An antibody aimed at this site has to satisfy two kinds of chemistry at once. The target, a bacterial transcriptional regulator of the HxlR family, presents a largely helical surface where aromatic rings and leucines lie among asparagines and glutamates. Covering the greasy side chains is favorable, but burying their polar neighbors has a cost unless their hydrogen bonds to water are replaced.

The target sequence: MNHEKIYNCPIEASISLIGGKYKVFILFHLTNQTLRFNELQKFIPKATPKMLTQQLRELERDGLITRTVYPVVPPKTEYSLTESGESLLPVLNVLYNWGENYIANGFNGLSVTPS

The starting antibody Fv, with its heavy-chain and light-chain variable domains: VH: EVQLVESGGGLVQPGGSLRLSCAASGFTFSSSSMNWVRQAPGKGLEWVGEIRPEFLSYTTHYAESVKGRFTISRDDSKNSLYLQMNSLKTEDTAVYYCARLPFPFDSGGNDGKKKYPWGQGTTVTVSS VL: DIVMTQTPLSLSVTPGQPASISCKSSQSVERKYGGKFLNWVLQKPGQSPQRLIYEISNRDSGVPDRFSGSGSGTDFTLKISRVEAEDVGVYYCMQSLKGVTFGQGTKLEIK

Backbone model:
Amino acid sequence: MNHEKIYNCPIEASISLIGGKYKVFILFHLTNQTLRFNELQKFIPKATPKMLTQQLRELERDGLITRTVYPVVPPKTEYSLTESGESLLPVLNVLYNWGENYIANGFNGLSVTPS
Amino acid sequence: EVQLVESGGGLVQPGGSLRLSCAASGFTFSSSSMNWVRQAPGKGLEWVGEIRPEFLSYTTHYAESVKGRFTISRDDSKNSLYLQMNSLKTEDTAVYYCARLPFPFDSGGNDGKKKYPWGQGTTVTVSS
Amino acid sequence: DIVMTQTPLSLSVTPGQPASISCKSSQSVERKYGGKFLNWVLQKPGQSPQRLIYEISNRDSGVPDRFSGSGSGTDFTLKISRVEAEDVGVYYCMQSLKGVTFGQGTKLEIK
């Protein structure tokens, strides 16, 4: 099911695609690798299984990740980046670097705390 | 000044253990993928393993030759990288370097803001 | 694992002459949408390694312009347009896309 949204500008659309408490972390962990649900849960332990499932569904719906189900017992489900998801990584890298510099300069009292 | 300083090398018997340390300064350690690289006498560089930054859950990866015997860890509050070496073999004899190396989210771009230093190395000798 | 294969493993060059080192990877070390994970590292005699070239073709700070990197996909070349005595050492190609892998090294000596 596609959500049809109208945005005022392309940056609003971009922000909506990565918005969500865990979506960026999911995308980072899928860089160059395919992960199962339980592996993602281990890497993002603060996400409840319900919330992780929801954010994975949204990323899949938006075409940023793919879910592969293998017909074995028990079923094996894996996640990986799509081409669109791969193309987003340089953008996220720019945001990460900007944030790192911003925090290093001490402006606005922002900090990154260990999880 | 950007710097990596290894310590903890020495002479150890086969089957023994040794812990290496690496102190970092002058760059953002907590966002860096930190690596151990070794060089046996007269040989080339061999990657030992990496530990990713916290936002990638400190995931570690190891060369096959050291899997199960070596453990990489870090303490971001001390800007320190560690290598625990167990079940040492004579072929583990090498100079061990710590290094900040590129990784899939950071291809090493040098826009004048990032440094990718290597330490001076610490020598580990495994012999009876 | 991505295997990095350097040729030649040894070079003996008359000062002022060019040098060329080939590096081949078993898989692409480029990401389709950016990201080039091929580096060249130089280890001079008695020193720790130091980065020379990053992202295939960009010289690190302080590296003379007689050094140039080129290539794409799986096939890469480091060139020195005019070798000088200070260029002596071992040159390694290095990929950082899947773990880290070094080539075997190319020892550059002066004739």

Residues are numbered sequentially along each chain, not by an antibody scheme. All structures here are computed, so read every effect on binding as a prediction rather than a measurement. Each trial changes the parent, meaning the best design so far.

## Trial 1: Light-chain Tyr33

Does light-chain Y33L improve binding, or is it a liability? It is a predicted liability.

In the parent, this CDR-L1 tyrosine lies against target Glu83, Glu86 and Ser87 and hydrogen-bonds to Glu83. Leucine has neither the ring nor the hydroxyl, and probably suits this polar patch less well. The variant yields no reliable pose, so its contacts are unknown.

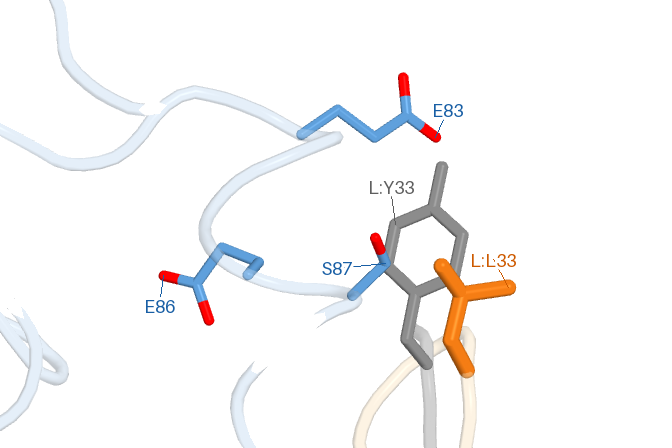
Light-chain Y33L beside target Glu83, Glu86 and Ser87, with the old side chain gray, the new one orange and target residues blue. Dashes in these pictures mark polar contacts in a single prediction; only those that persist from model to model count as bonds in the text.

## Trial 2: Heavy-chain Phe55 and Pro104

Would a variant with heavy-chain F55N and P104A bind better or worse than the parent? Worse, the prediction says.

Phe55 in CDR-H2 rests on target Phe28 and Tyr96, while Pro104 in CDR-H3 only grazes target Thr31 and Asn32. Losing the aromatic contact is a plausible cause, but the changes come together and the variant cannot be placed with confidence.

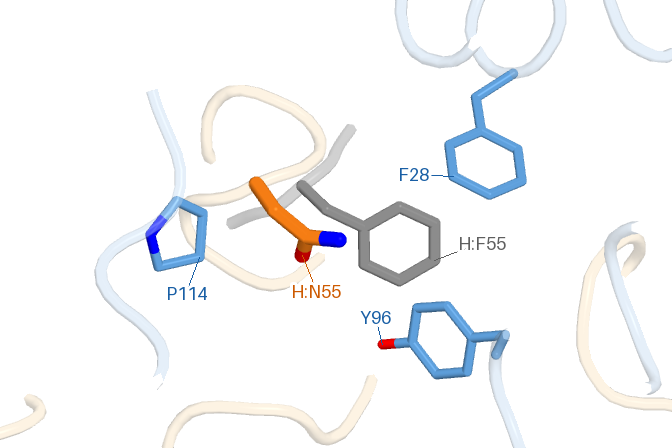
Heavy-chain F55N with target Phe28, Tyr96 and Pro114.

## Trial 3: Heavy-chain Pro104

True or false: heavy-chain P104I would boost affinity for the target. True, predicted affinity goes up.

Where proline hardly reaches target Thr31 and Asn32, isoleucine settles against both. Its larger, branched side chain seems to fill the space better, and removing the proline ring may also let the loop adjust. P104I is carried forward.

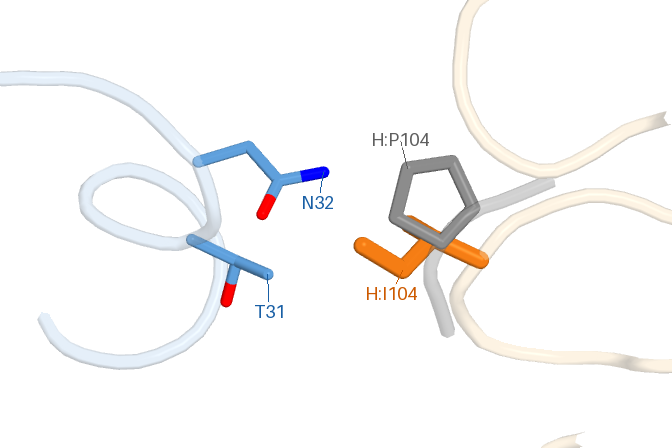
Heavy-chain P104I with target Thr31 and Asn32.

## Trial 4: Heavy-chain Phe105 and light-chain Asn58

True or false: a variant with heavy-chain F105L and light-chain N58K would outperform the parent. True, it is predicted to bind better.

Heavy-chain Phe105 contacts target Phe28 and Thr31. Leucine keeps both, reaches target Leu89 and Asn93, and makes a backbone hydrogen bond to Asn93, perhaps because its flexible side chain seats more easily. Heavy-chain Asn110 also comes to rest on target Asn97. Light-chain position 58, in CDR-L2, has no consistent contact before or after, though its contribution cannot be separated out. Both changes join the parent.

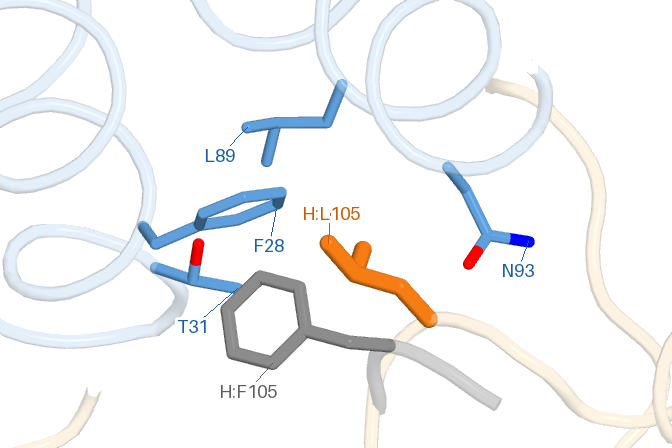
Heavy-chain F105L with target Phe28, Thr31, Leu89 and Asn93.

## Trial 5: Heavy-chain Leu105, Asn110 and Lys114

Do heavy-chain L105F, N110D and K114G make the association less stable? Yes, the modeled association becomes less stable.

The restored phenylalanine touches target Phe28 and Tyr96 but gives up Thr31, Leu89 and Asn93. Heavy-chain Asp110 lets go of target Asn97, and glycine loses the lysine's hydrogen bond to Asn97 and salt bridge to target Glu100. Any of these CDR-H3 losses could matter.

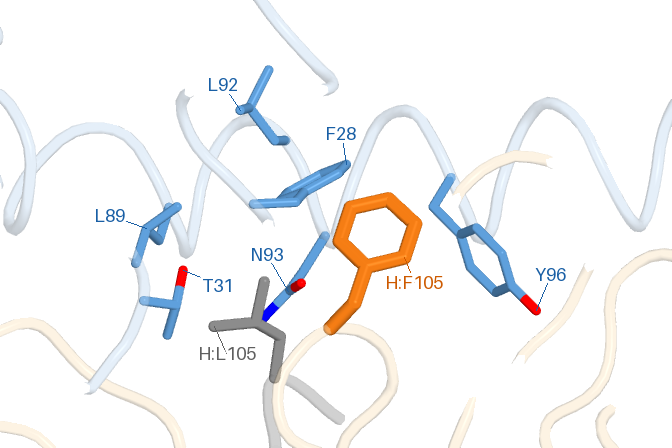
Heavy-chain L105F with target Phe28, Thr31, Leu89, Leu92, Asn93 and Tyr96.

## Trial 6: Heavy-chain Glu54 and Thr59, light-chain Tyr33

Do heavy-chain E54I and T59M with light-chain Y33T improve binding, or are they a liability? Together they are a predicted liability.

Heavy-chain Ile54 makes fuller contact with target Pro114, and Met59 keeps threonine's contact with target Phe43. Light-chain Thr33 still touches target Glu86 and Ser87 but loses Pro90 and the Glu83 hydrogen bond, while light-chain Lys32 loses its salt bridge to Glu83. Abandoning that glutamate may outweigh any gain.

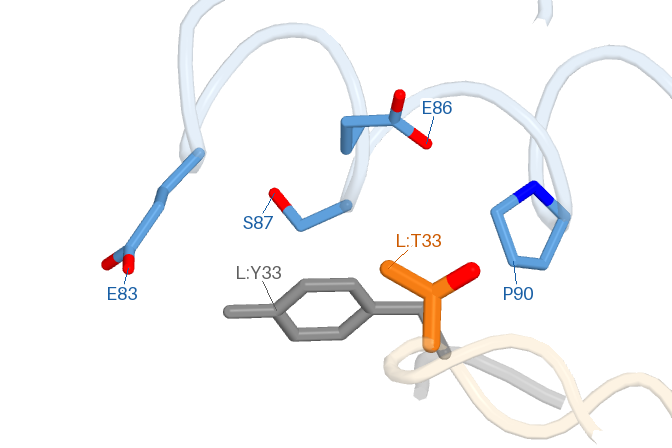
Light-chain Y33T with target Glu83, Glu86, Ser87 and Pro90.

## Trial 7: Histidine at heavy-chain 110

Would the heavy-chain N110H variant bind better or worse than the parent? It is computed to bind worse.

Histidine lies against target Asn97 just as asparagine does, so the contacts do not explain the drop.

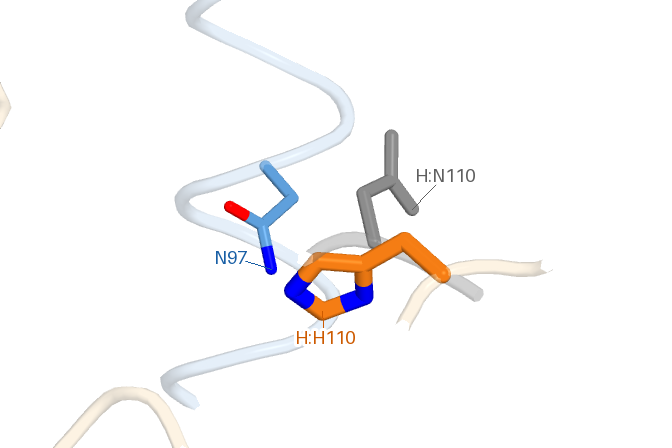
Heavy-chain N110H with target Asn97.

## Trial 8: Serine at heavy-chain 110

True or false: heavy-chain N110S would raise affinity. False; predicted affinity goes down.

Serine also keeps the contact with target Asn97. Since a larger and a smaller polar residue both fall short, asparagine's particular shape may suit this loop, though the contacts alone do not show it.

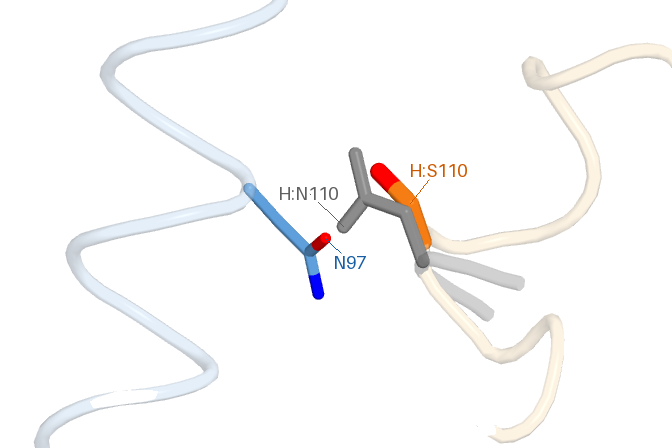
Heavy-chain N110S with target Asn97.

## Trial 9: Light-chain Arg31 and Leu97

True or false: a variant with light-chain R31G and L97Y would outperform the parent. False, it is predicted to bind far worse.

Arg31 in CDR-L1 hydrogen-bonds to target Asn32 and forms a salt bridge with target Glu86, whereas Leu97 in CDR-L3 merely brushes Asn32. Glycine cannot replace those side-chain interactions, and tyrosine may crowd its surroundings. With no dependable pose for the variant, both explanations remain inferences.

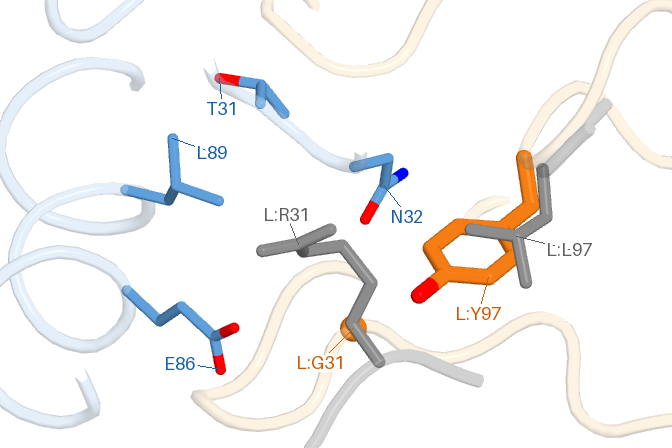
Light-chain R31G and L97Y with target Thr31, Asn32, Glu86 and Leu89.

## Trial 10: Heavy-chain Thr59

Does heavy-chain T59I make the association less stable? No, predicted stability is about the same.

Isoleucine keeps the contact with target Phe43 and adds target His29, but heavy-chain Ser57 loses its hydrogen bond to that histidine. The gain and loss appear to cancel, and the parent keeps threonine.

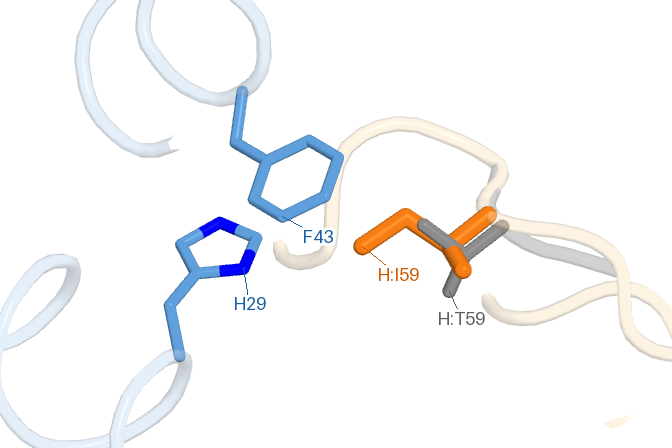
Heavy-chain T59I with target His29 and Phe43.

## Trial 11: Heavy-chain Arg100

Does heavy-chain R100D help binding, or is it a liability? The prediction makes it a liability.

This CDR-H3 arginine only just reaches target Glu100. Aspartate makes no lasting contact, and heavy-chain Lys114 loses its hydrogen bond to target Asn97. Charges act at a distance, so turning positive to negative near a glutamate could hurt even where direct contact is slight.

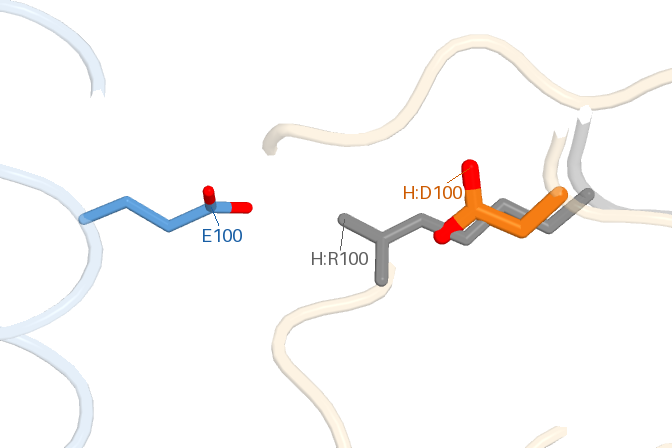
Heavy-chain R100D with target Glu100.

## Trial 12: Heavy-chain Phe55 and Leu105

Would a variant with heavy-chain F55Y and L105N bind better or worse than the parent? Far worse, by prediction.

Heavy-chain Tyr55 keeps target Phe28 and Tyr96 but loses Phe25. Asparagine forfeits leucine's contacts with target Phe28, Thr31, Leu89 and Asn93, and only skims Pro90. A polar amide probably fits that greasy surface poorly, although neither change is tested alone.

The whole binder also shifts. Heavy-chain Arg52 and His61 gain hydrogen bonds to the target's Thr31 backbone and Gln33, respectively. However, heavy-chain Lys114 loses its salt bridge to target Glu100, and light-chain Arg31 and Tyr33 lose their hydrogen bonds to target Asn32 and Glu83.

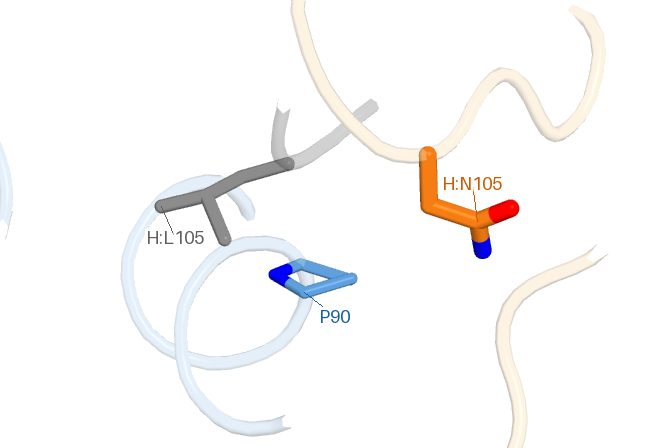
Heavy-chain L105N near target Pro90, with the old binder laid onto the new pose.

## Trial 13: Heavy-chain Asp106

True or false: heavy-chain D106G would boost affinity. False; computed affinity falls.

Aspartate's hydrogen bond to target Asn97 gives way to a backbone hydrogen bond to target Asn93. Heavy-chain Ile104 loses touch with target Asn32, as does heavy-chain Asn110 with Asn97. Glycine's flexibility may loosen CDR-H3 beyond the changed position.

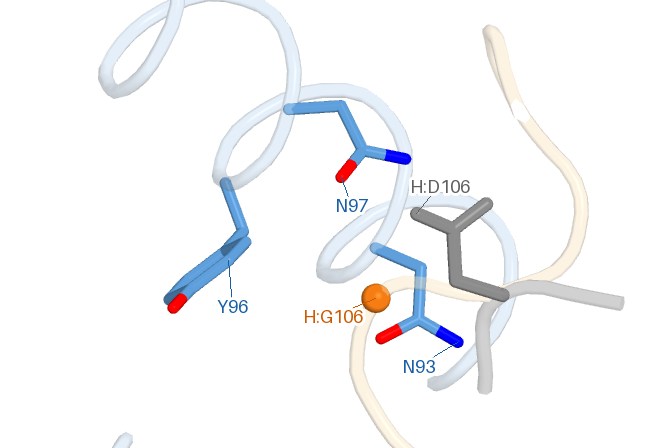
Heavy-chain D106G with target Asn93, Tyr96 and Asn97.

## Trial 14: Heavy-chain Ser57 and Asn110

True or false: a variant with heavy-chain S57E and N110Y would outperform the parent. False, its predicted binding is far worse.

Ser57 in CDR-H2 tucks against target Phe43, hydrogen-bonding to its backbone and to target His29. Glutamate may be too long for that niche, while tyrosine replaces the asparagine beside target Asn97, where other substitutions already fare poorly. No trustworthy pose emerges to help divide the blame.

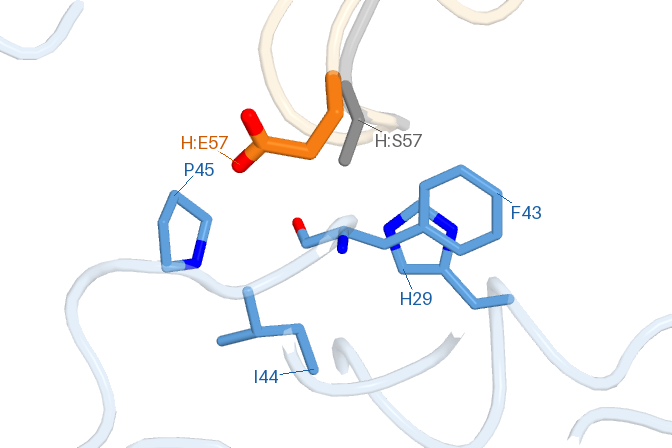
Heavy-chain S57E with target His29, Phe43, Ile44 and Pro45.

## Trial 15: Heavy-chain Leu105, Asp106 and Ser107

Do heavy-chain L105F, D106V and S107T make the association less stable? No, it is predicted to become far more stable.

Phenylalanine covers target Phe28, Thr31, Leu89 and Asn93, as leucine does, and adds Leu92. Valine trades aspartate's hydrogen bond to target Asn97 for nonpolar contact with Phe28 and Tyr96. The backbone hydrogen bond to target Asn93 moves from heavy-chain position 105 to Thr107, whose side chain also bonds to it, where serine has no regular contact.

Elsewhere, heavy-chain Arg100 hydrogen-bonds to target Tyr96, heavy-chain Phe103 leans on the same ring, and heavy-chain Ile104 exchanges target Asn32 for Phe28. Heavy-chain Ser31 and Ser57 lose their hydrogen bonds to target Glu100 and His29, respectively.

The loop appears to cover the aromatic patch more fully while still satisfying target Asn93. L105F also features in the losing set of trial 5, so its value may depend on its neighbors. No single change can take the credit, and all three are carried forward.

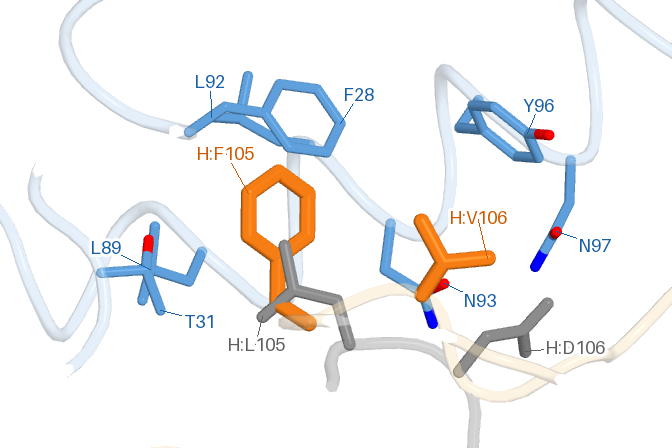
Heavy-chain L105F and D106V with target Phe28, Thr31, Leu89, Leu92, Asn93, Tyr96 and Asn97.

## Trial 16: Heavy-chain Phe55

Does heavy-chain F55W improve binding, or is it a liability? It is expected to be a liability.

Tryptophan keeps phenylalanine's contacts with target Phe25 and Phe28 and even adds Tyr96, so contacts do not account for the result. The larger ring may simply fit less comfortably.

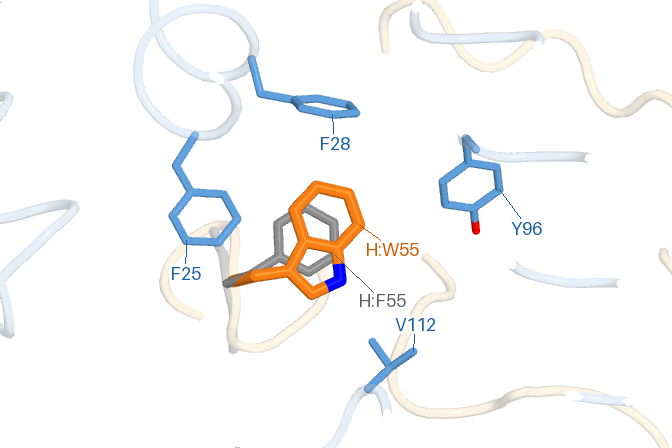
Heavy-chain F55W with target Phe25, Phe28, Tyr96 and Val112.

## Trial 17: Light-chain Leu97

Would the light-chain L97I variant bind better or worse than the parent? Neither; predicted binding is about the same.

A glancing contact with target Asn32 becomes a backbone hydrogen bond, while light-chain Arg31 loses contact with target Leu89. The exchange seems even, and the change is not kept.

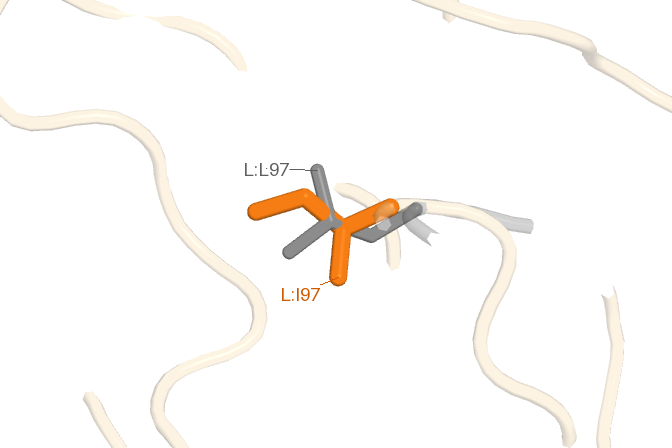
Light-chain L97I, with no target residue close enough to be drawn.

## What this target wants

The best design comes from trial 15. It is predicted to bind far better than the start, with a confidently modeled interface. It carries heavy-chain P104I, D106V and S107T and light-chain N58K, with heavy-chain position 105 back at phenylalanine.

The final sequence: VH: EVQLVESGGGLVQPGGSLRLSCAASGFTFSSSSMNWVRQAPGKGLEWVGEIRPEFLSYTTHYAESVKGRFTISRDDSKNSLYLQMNSLKTEDTAVYYCARLPFIFVTGGNDGKKKYPWGQGTTVTVSS VL: DIVMTQTPLSLSVTPGQPASISCKSSQSVERKYGGKFLNWVLQKPGQSPQRLIYEISKRDSGVPDRFSGSGSGTDFTLKISRVEAEDVGVYYCMQSLKGVTFGQGTKLEIK

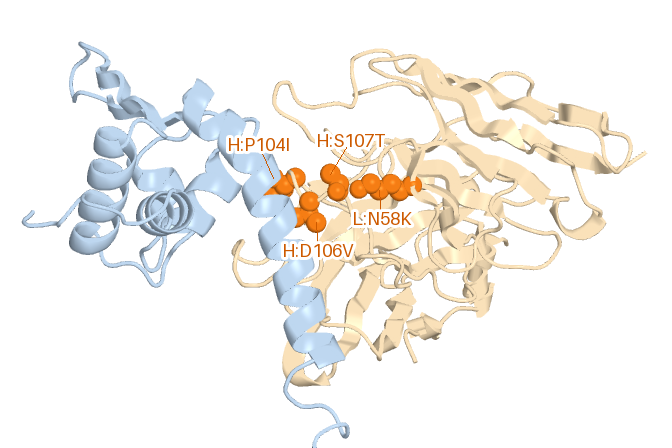
The whole final complex, with the target pale blue, the binder pale orange and side chains that differ from the start as orange spheres.

The predictions favor a hydrophobic center over target Phe28, Leu89, Leu92 and Tyr96, supplied by heavy-chain Phe103, Ile104, Phe105 and Val106. Heavy-chain Phe55 and Leu56 extend it toward target Phe25 and His29. Fit seems to matter more than bulk, since tryptophan does worse than phenylalanine at heavy-chain 55.

Around that center, they favor matched polar partners. In the heavy chain, small hydroxyl-bearing Thr107 and Ser57 meet target Asn93 and the Phe43 backbone, Arg100 meets target Tyr96 and Glu100, and Glu54 pairs with target Lys46. In the light chain, Arg31 bonds to target Asn32, while Lys32 and Tyr33 hold target Glu83.

Single changes argue against leucine at light-chain 33 and, in the heavy chain, against aspartate at 100, glycine at 106, and histidine or serine at 110, at least in the parents tested. Combined changes suggest, less directly, avoiding more polar residues at heavy-chain 55 and 105, a long acidic side chain at heavy-chain 57, and the loss of light-chain Arg31.